# Fitting a nanobody to NATD1

A tyrosine in a helix near the C-terminus of NATD1 offers a binder an aromatic ring to lean on and a hydroxyl to hydrogen-bond with. Next to it is a glutamate, and nearby are leucines from another helix. Our target is this protein from Drosophilinae, possibly just one domain of it, and our binder is a 119-residue nanobody.

Target: MNYALGLGEERSYGTHIVIRHTRDRFYTDINEIRAELQYTIRDGVMTIRSTNVPKELGGHGIGKLLAKAALDYALLNGQFIVIKCRFVQYYIDKYEPQYAEYILK

Starting nanobody: QVQLQESGGGLVQSGGSLRLSCAASRNFSFGVDAGWYRQAPGNQRELVASIMRNGNTKYVDSVKGRFTISRDIAENTVYLQMNSLNPEDTAVYYCKGSTFRSGGLVAYWGKGTQVTVSS

A model of the two together, with the target as the first chain:
């Protein structure tokens, strides 16, 4: 499912948002403006480093889509998660508490 | 529907060993992880050990070196080998399995098996 986010459509909040994925980030480009989540993977652990959603793209839930894509990708690949990003920690705490048990300190 | 069935609990002397098993029904696979949790009276349920789909494991500090989680994919079963048991390991042990379903990440729990360690 989540690997296919870069190959297929992800729909949220009434727009066509496509989340793409490289070796170090999840991102989406809307009207030439990029929102992205940066990460690294080492020894079976994904470290989520930052989430940057420019003000122009705010209010559309893009940060949540990026967080979900990264979390789901990590779990589908058997990776535990370290969070260095306050937004993703907030997202888990408020919307997706079931991910908390996969987070390393 | 989805059922996780624990077995292997019981009464054992301090220093002894037990092996817990958790068999999952055929309509479920441990798509994300499988884990063992325990709850002693008056305490919150705590993680004991978990194993991710790729074999990565995690243990609570109090059981490291004594307990080993493993899985048999072909038998759809998860195990917890518990060695060097002490009375503080006394608890109900619950199997938990997680996977992705159409609504997202979901978890299922077994009904638990009692482990009692006597001095």
């Amino acid at each position: 499912m989540n690997y296919a986010l870069g190959l297929g459509e992800e729909r949220s909040y009434g727009t066509h948002i496509v989340i793409r994925h490289t070796r170090d980030r999840f991102y989406t480009d809307i009207n030439e403006i990029r929102a992205e989540l940066q990460y690294t993977i080492r020894d079976g652990v994904m470290t989520i480093r930052s989430t940057n959603v420019p003000k122009e793209l705010g209010g559309h839930g893009i940060g949540k889509l990026l967080a979900k894509a990264a979390l789901d990708y990590a779990l589908l690949n058997g990776q535990f998660i370290v969070i260095k990003c306050r937004f993703v920690q907030y997202y888990i705490d408020k919307y997706e508490p079931q991910y908390a048990e996969y987070i390393l300190k | 529907q989805v059922q996780l069935q624990e077995s292997g609990g019981g009464l054992v002397q301090s220093g002894g060993s037990l092996r817990l098993s958790c068999a999952a029904s055929r309509n479920f696979s441990f798509g994300v992880d499988a884990g063992w949790y325990r709850q002693a009276p008056g305490n919150q349920r705590e993680l004991v050990a978990s194993i991710m789909r790729n074999g990565n494991t995690k243990y609570v500090d109090s059981v490291k070196g004594r307990f080993t989680i493993s899985r048999d994919i072909a038998e759809n079963t998860v195990y917890l080998q518990m060695n060097s048991l002490n009375p503080e390991d006394t608890a109900v042990y619950y199997c938990k399995g997680s996977t992705f379903r159409s609504g997202g990440l979901v978890a299922y729990w077994g009904k638990g098996t009692q482990v009692t360690v006597s001095s």

Residues are numbered sequentially along each chain, without an antibody numbering scheme. All structures and binding outcomes here are computed, and none is measured.

The tyrosine is the target's Tyr102, and its neighbor is Glu101. The site also includes helical Leu75 and Leu76, Gly78 in a loop and Phe80 on a strand. The nanobody meets it with all three CDR loops and with framework Tyr37. In each round, a script mutates the baseline, meaning the best design so far.

Round 1. What does S98L/F100Y do to CDR3? The binder's Ser98 hydrogen-bonds to target Tyr102, and its Phe100 rests on target Asp72, Leu75 and Leu76. Prediction: the pair is expected to reduce affinity sharply, so the baseline stays. No reliable bound structure emerges. Leucine cannot make serine's hydrogen bond, and tyrosine brings a hydroxyl to a largely oily patch, so either could be responsible.

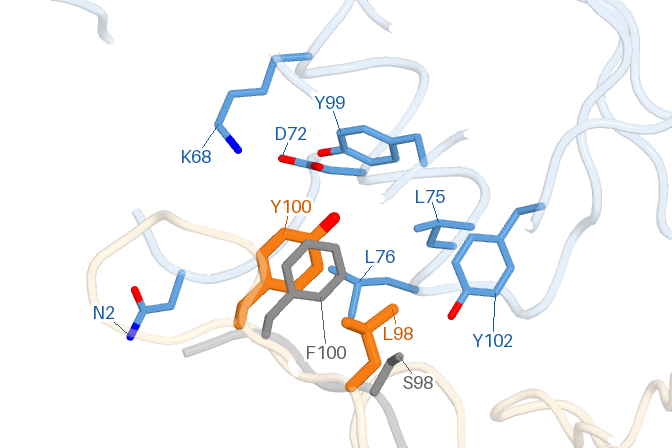
F100Y and S98L near target Asp72, Leu75, Leu76 and Tyr102, with old side chains in gray, new ones in orange and target residues in blue. The close-ups each come from a single predicted structure, whose polar contacts are dashed; the text goes by what most predictions agree on, which may be fewer bonds.

Round 2. How does T57G play out in CDR2? The binder's Thr57 only grazes target Phe80. Prediction: a large drop in affinity is expected, and the mutation is discarded. The complex becomes uncertain, which so faint a contact does not explain. Glycine may loosen the backbone between the binder's Asn56 and Lys58, both of which lie against Phe80.

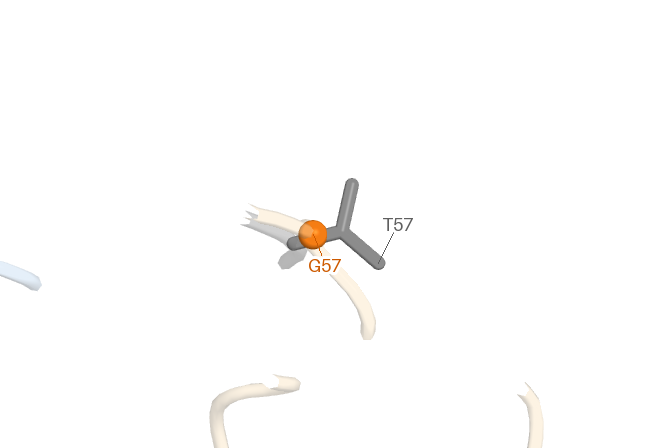
T57G overlaid on the baseline's pose, with no target residue close enough to draw.

Round 3. What comes of the charge-preserving pair D33E/R53K? The binder's Asp33, in CDR1, packs against and hydrogen-bonds to target Tyr102, while sitting near the like charge of Glu101. Its Arg53, in CDR2, lies on target Leu76 and bonds to that residue's backbone. Prediction: affinity is expected to stay about level, and the baseline holds. Glu33 loses the hydrogen bond and remains near Glu101. Lys53 keeps the backbone bond but packs on target Gly78. Neighboring CDR2 contacts reshuffle, with gains and losses that may cancel.

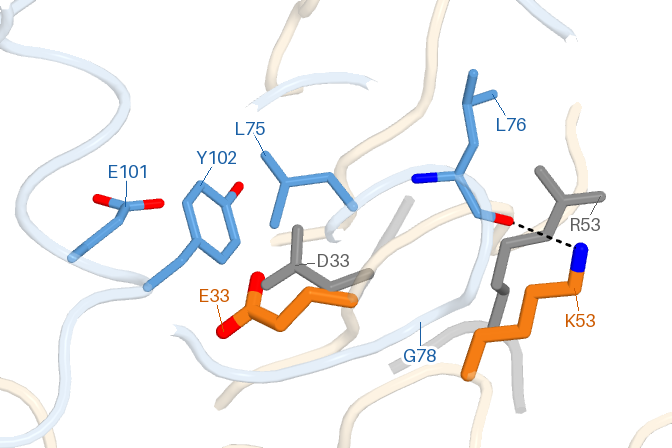
R53K and D33E beside target Leu76, Gly78, Glu101 and Tyr102.

Round 4. How does D33Y/N56D/K58M/S98E fare? The binder's Asp33 and Ser98 hydrogen-bond to target Tyr102. Its Asn56 and Lys58 both touch target Phe80, with Asn56 bonding to the backbone of Gly44 and Gly78, and Lys58 to that of Glu101. Prediction: the set is expected to reduce affinity greatly and is dropped. The model finds no convincing placement. Adding acids and removing a lysine probably suits a site containing Glu101 poorly, though no mutation is isolated.

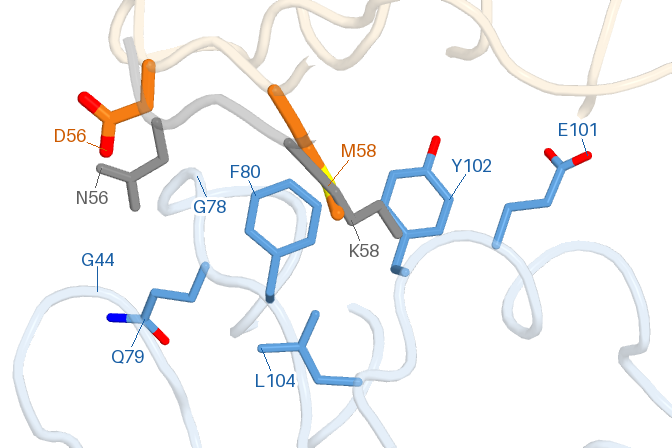
K58M and N56D near target Gly44, Gly78, Phe80 and Glu101.

Round 5. What happens with M52I? The binder's Met52, in CDR2, nestles among target Leu75, Gly78, Phe80 and Tyr102. Prediction: isoleucine is expected to reduce affinity, so methionine stays. Ile52 picks up target Gln79 but loses Leu75, and the binder's Val32 comes away from Leu75 and Tyr102. Methionine's flexible, unbranched chain probably fits this space in a way that also lets CDR1 settle.

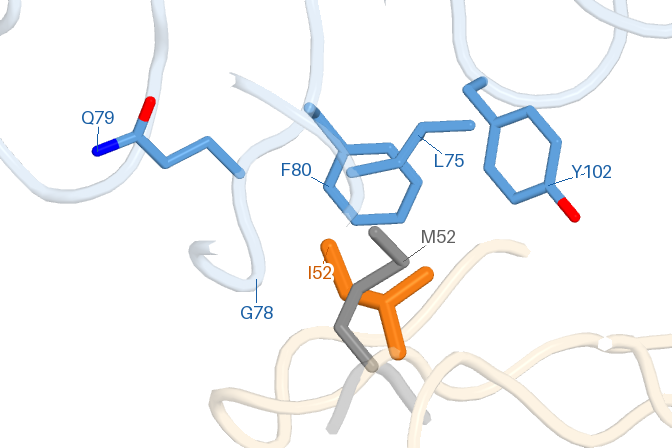
M52I among target Leu75, Gly78, Gln79, Phe80 and Tyr102.

Round 6. What is the effect of L105A? The binder's Leu105, in CDR3, packs against target Leu75, Gln98 and Tyr99. Prediction: affinity is expected to fall steeply, and the baseline is unchanged. No dependable complex is modelled. A lone methyl group probably cannot cover the surface that leucine buries between these helices.

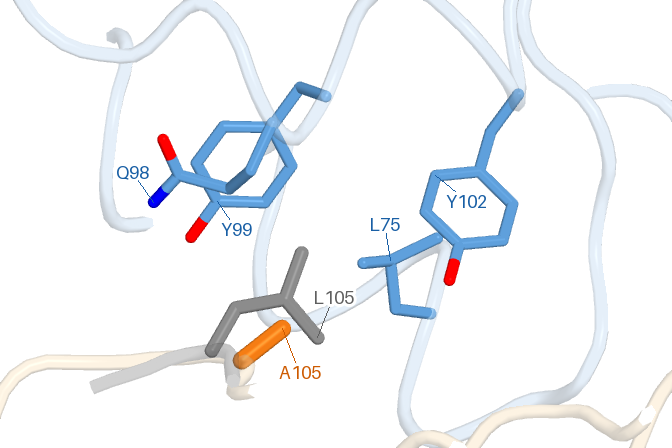
L105A facing target Leu75, Gln98, Tyr99 and Tyr102.

Round 7. And L105V? Here a branched hydrophobe one carbon smaller replaces the same leucine against target Leu75, Gln98 and Tyr99. Prediction: this too is expected to reduce affinity severely and is set aside. The binding mode is again unresolved. Valine is shorter and branches closer to the backbone, which suggests that the position needs leucine's reach and shape as well as its oiliness.

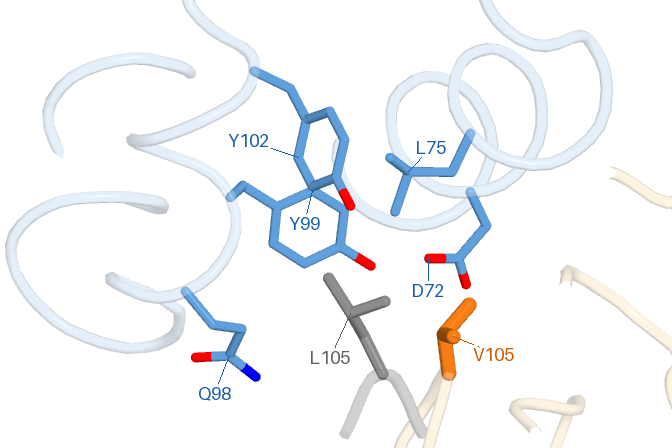
L105V near target Asp72, Leu75, Gln98, Tyr99 and Tyr102.

Round 8. Where does V32M/N56F/K58F/F100D lead? The binder's Val32 touches target Leu75 and Tyr102. Its Asn56 and Lys58 combine packing on Phe80 with bonds to the target backbone, and its Phe100 covers Asp72, Leu75 and Leu76. Prediction: much weaker binding is expected, so nothing carries forward. There is no trustworthy structure to inspect. The new phenylalanines cannot make those side-chain hydrogen bonds, and Asp100 would put an acid beside target Asp72, both plausible costs.

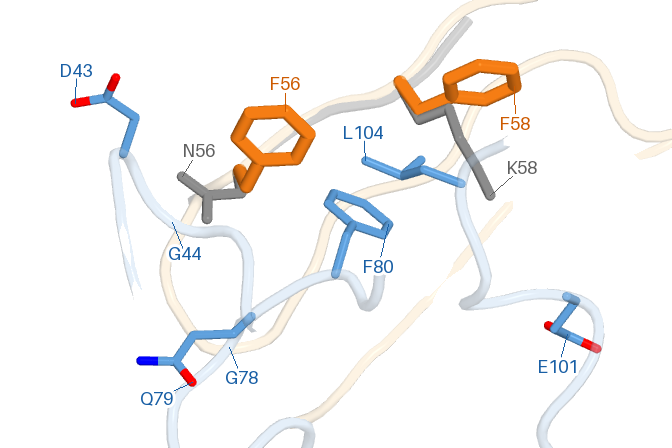
K58F and N56F overlaid on the baseline's pose near target Gly44, Gly78, Phe80 and Glu101.

Round 9. What follows from D33S/R53V? The binder's Asp33 bonds to target Tyr102 close to Glu101, and its Arg53 packs on and bonds to target Leu76. Prediction: the pair is expected to enhance affinity and becomes the baseline. Ser33 retains both the packing and the hydrogen bond with Tyr102, while Val53 only brushes target Leu75, Leu76 and Gly78. Relief of the repulsion from Glu101 is a plausible explanation, although neither mutation is tested alone.

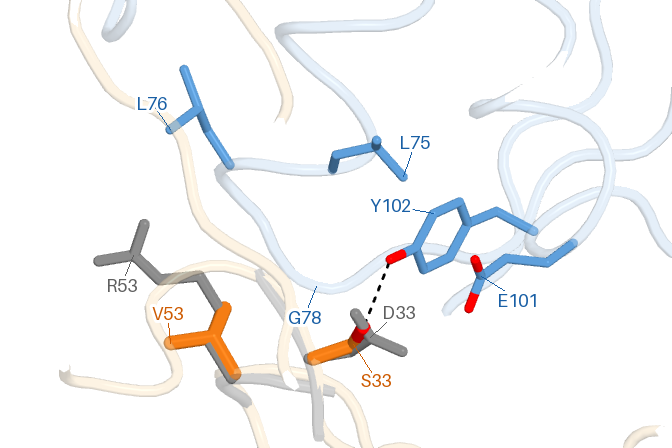
R53V and D33S beside target Leu75, Leu76, Gly78, Glu101 and Tyr102.

Round 10. What does G104A do? The binder's Gly104, in CDR3, has no lasting contact with the target. Prediction: alanine is expected to enhance affinity, and it joins the baseline. Ala104 makes no stable contact either, but its neighbor Leu105 now also reaches target Tyr102. Replacing glycine may restrict the loop and help position that leucine.

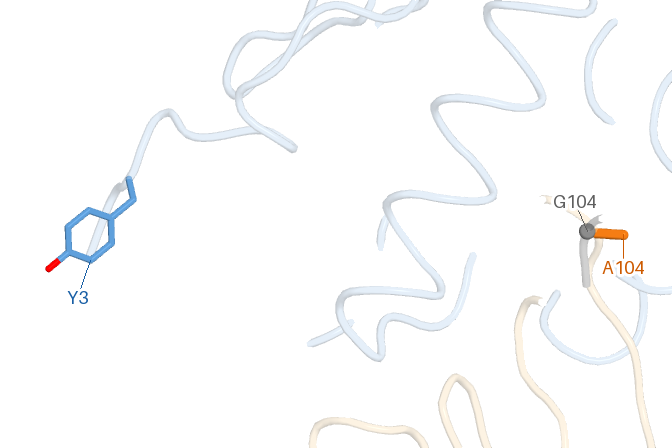
G104A with target Tyr3 nearby.

Round 11. How does V53M/T57I/F100D/L105T turn out? The binder's Val53 skims target residues Leu75 through Gly78, and its Thr57 skims Phe80. Its Phe100 covers target Asp72, Leu75 and Leu76, while Leu105 meets Leu75, Gln98, Tyr99 and Tyr102. Prediction: the combination is expected to reduce affinity heavily and is not kept. The nanobody finds no well-defined position. Making both CDR3 hydrophobes smaller and polar is the likeliest cause, though the CDR2 mutations could contribute.

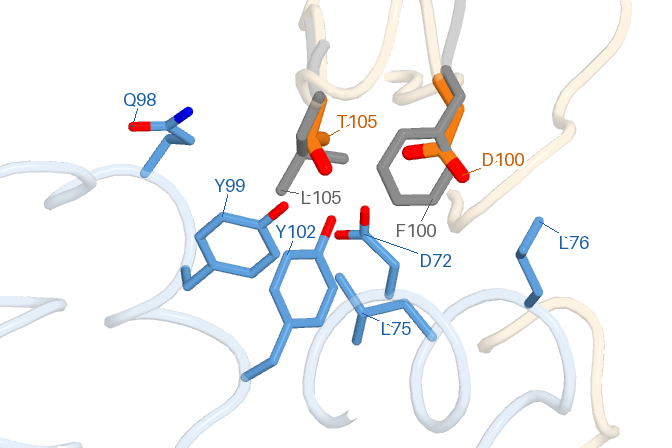
F100D and L105T overlaid on the baseline's pose by target Asp72, Leu75, Leu76 and Tyr102.

Round 12. What about F100S/L105N? These neutral polar residues replace the two binder side chains that share target Leu75 and extend toward Leu76 and Tyr102. Prediction: a major loss of affinity is expected, leaving the baseline in place. The docking is once more uncertain. With no charge added and CDR2 untouched, lost hydrophobic packing is the simplest reading.

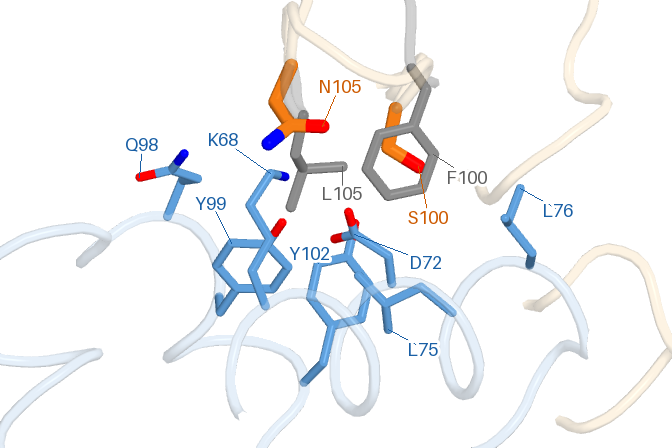
L105N and F100S overlaid on the baseline's pose by target Leu75, Leu76, Tyr99 and Tyr102.

Round 13. What results from A34G/V53R/T57Y/A104N? The binder's Ala34, in CDR1, and Ala104 have no persistent target contacts. Its Val53 and Thr57 lightly touch the target's Leu75 to Gly78 stretch and Phe80, respectively. Prediction: together they are expected to enhance affinity, and all four enter the baseline. The restored Arg53 packs on target Leu76, Tyr57 still only grazes Phe80, Asn104 brushes Lys68, and Gly34 stays out of contact. Arginine's long chain may help cover Leu76, but these modest changes do not establish the source of the gain.

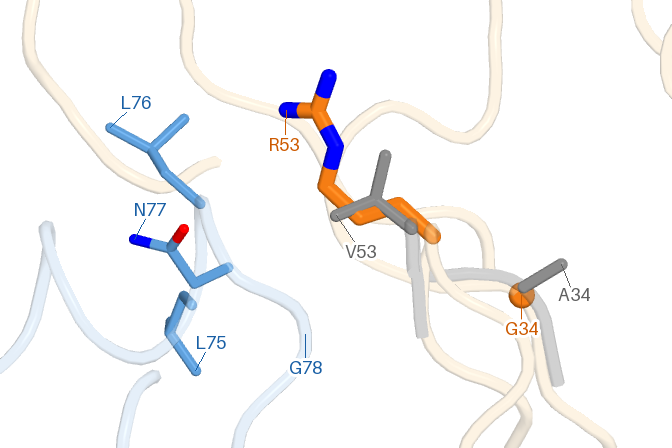
V53R and A34G with target Leu75, Leu76, Asn77 and Gly78.

Round 14. How does the site respond to K58M/L105Y? The binder's Lys58 lies on target Phe80 and bonds to the Glu101 backbone, while its Leu105 packs on Leu75, Gln98, Tyr99 and Tyr102. Prediction: the pair is expected to reduce affinity substantially, and the baseline stands. Met58 touches Phe80 and the target's Leu104 but gives up the hydrogen bond. Tyr105 gains a bond to Tyr102 yet loses Tyr99, and the backbone of binder Gly103 lets go of target Lys68. The ring may displace CDR3, though losing lysine could matter as much.

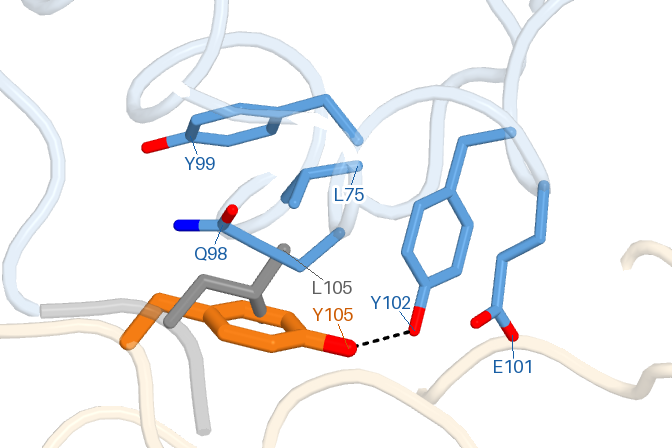
L105Y against target Leu75, Gln98, Tyr99, Glu101 and Tyr102.

Round 15. What do the aromatics of S33F/M52W bring? The binder's Ser33 touches and hydrogen-bonds to target Tyr102, and its Met52 sits among Leu75, Gly78, Phe80 and Tyr102. Prediction: affinity is expected to be far lower, so neither is adopted. Phe33 packs on Tyr102 without the bond, and Trp52 adds target Gln79 to methionine's contacts. Elsewhere, binder Val32 leaves Tyr102, Tyr37 loses its bond to Glu101, and Asn54 lifts off Gly78. The bulky rings probably push their neighbors out of place.

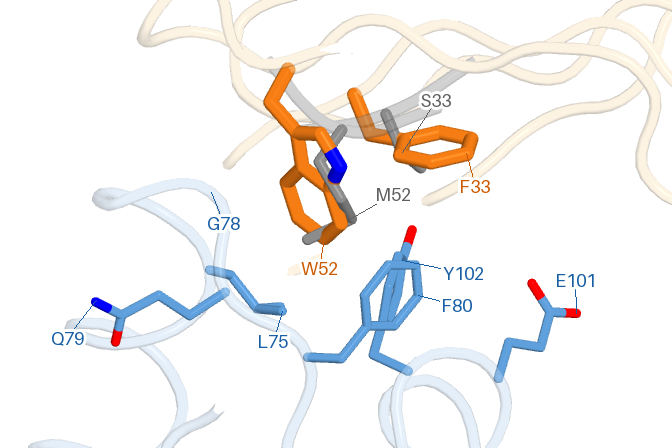
M52W and S33F near target Leu75, Gln79, Phe80, Glu101 and Tyr102.

Round 16. What is the outcome of S33N/F100Y/G103F/N104W? The binder's Ser33 bonds to target Tyr102, and its Phe100 covers Asp72, Leu75 and Leu76. Its Gly103 makes backbone hydrogen bonds to target Tyr3 and Lys68, and Asn104 brushes Lys68. Prediction: the set is expected to reduce affinity by a wide margin and is left behind. Asn33 preserves serine's contacts, and Trp104 packs on Lys68. Tyr100 bonds to Asp72 and touches Tyr3 but leaves Leu75, while Phe103 loses the bond to Tyr3. The new contacts may not make up for uncovering Leu75, but the mutations cannot be separated.

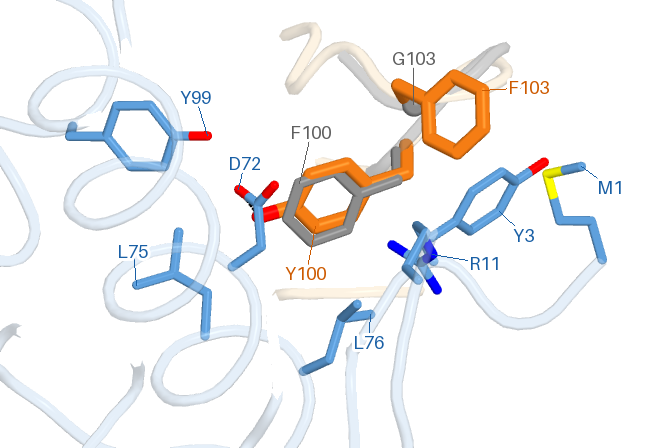
F100Y and G103F near target Tyr3, Asp72, Leu75 and Leu76.

Round 17. How does K96R/F100Y/G103N/L105I affect CDR3? The binder's Lys96 forms a salt bridge with target Glu101, its Gly103 backbone bonds to Tyr3 and Lys68, and its Phe100 and Leu105 flank Leu75. Prediction: a steep decline in affinity is expected, and the baseline remains. No credible complex appears. Although most of these swaps look conservative, isoleucine branches near the backbone as valine does, and arginine changes the salt bridge's geometry. Either could contribute, as could the other mutations.

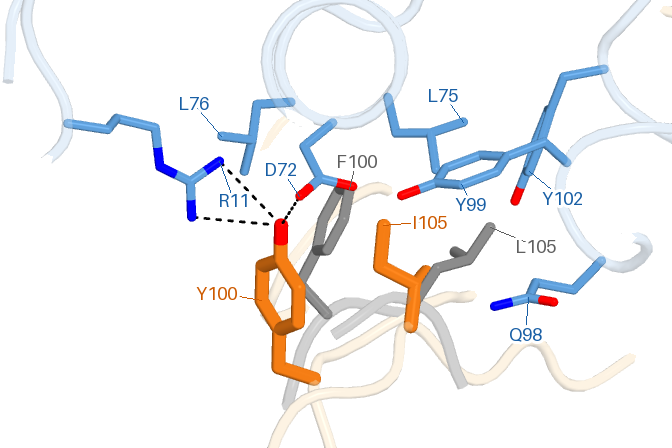
L105I and F100Y near target Asp72, Leu75, Leu76, Tyr99 and Tyr102.

Round 18. What does N54S/G103I change? The binder's Asn54, in CDR2, rests on target Gly78 and bonds to the Asn77 backbone, while its Gly103 backbone bonds to Tyr3 and Lys68. Prediction: affinity is expected to be essentially unchanged, so the baseline is retained. Ser54 still rests on Gly78 and shifts its bond to that residue's backbone. Ile103 keeps the Lys68 bond and loses the Tyr3 one. Both positions may be tolerant, or the effects may offset each other.

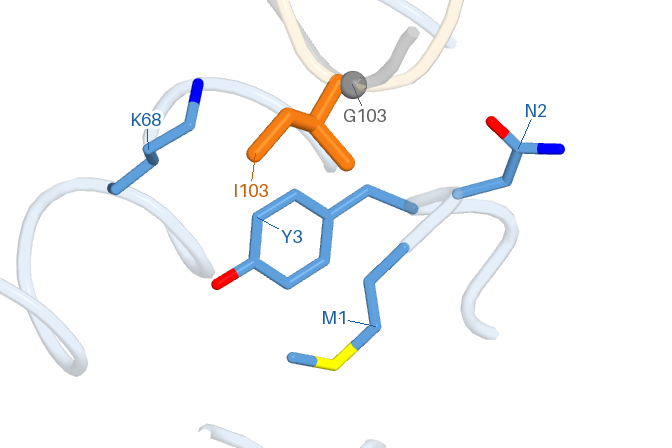
G103I beside target Met1, Asn2, Tyr3 and Lys68.

The best design overall is the one from round 13. It differs from the start by D33S/A34G/T57Y/G104N, with position 53 back at arginine. Its interface is modelled with confidence, and its predicted binding is far better than that of the starting nanobody.

Final nanobody: QVQLQESGGGLVQSGGSLRLSCAASRNFSFGVSGGWYRQAPGNQRELVASIMRNGNYKYVDSVKGRFTISRDIAENTVYLQMNSLNPEDTAVYYCKGSTFRSGNLVAYWGKGTQVTVSS

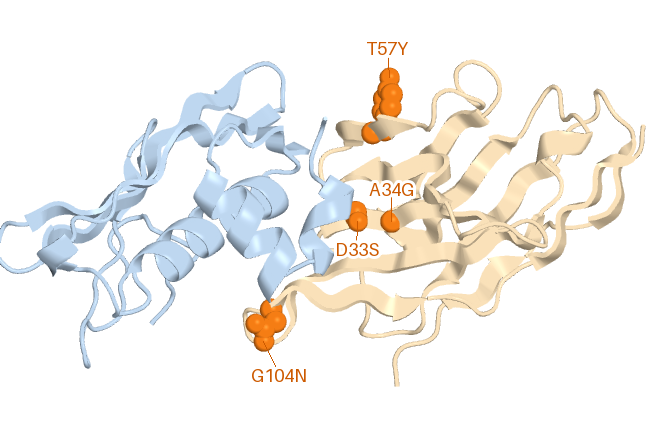
The whole final complex, with the target in pale blue, the binder in pale orange and side chains that differ from the start as orange spheres.

What does NATD1 want from a binder? The predictions favor a closely fitted hydrophobic cover over target Leu75 and Tyr102, supplied by binder Val32, Met52, Phe100 and Leu105. The evidence is clearest for flexible methionine at 52 and full-length leucine at 105, where single substitutions lower predicted affinity. Phe100 is never changed alone, but every variant that replaces it is predicted to bind much more weakly.

Around that core, the predictions favor matched polar partners. Small, neutral Ser33 and Ser98 on the binder hydrogen-bond to target Tyr102. Target Glu101 takes a salt bridge from Lys96, hydrogen bonds from Tyr37 and Ser50, and a backbone bond from Lys58. Binder Asn54 and Asn56 bond to the target backbone at Asn77 and Gly78, while Arg53 covers Leu76. Binder positions 57 and 104 hardly touch the target, yet both do better in the predictions with a side chain than with glycine.

The models argue against placing acids near target Glu101 or Asp72, shrinking the binder's core hydrophobes or making them polar, and crowding the area around Tyr102 with large rings, even when those rings add contacts of their own.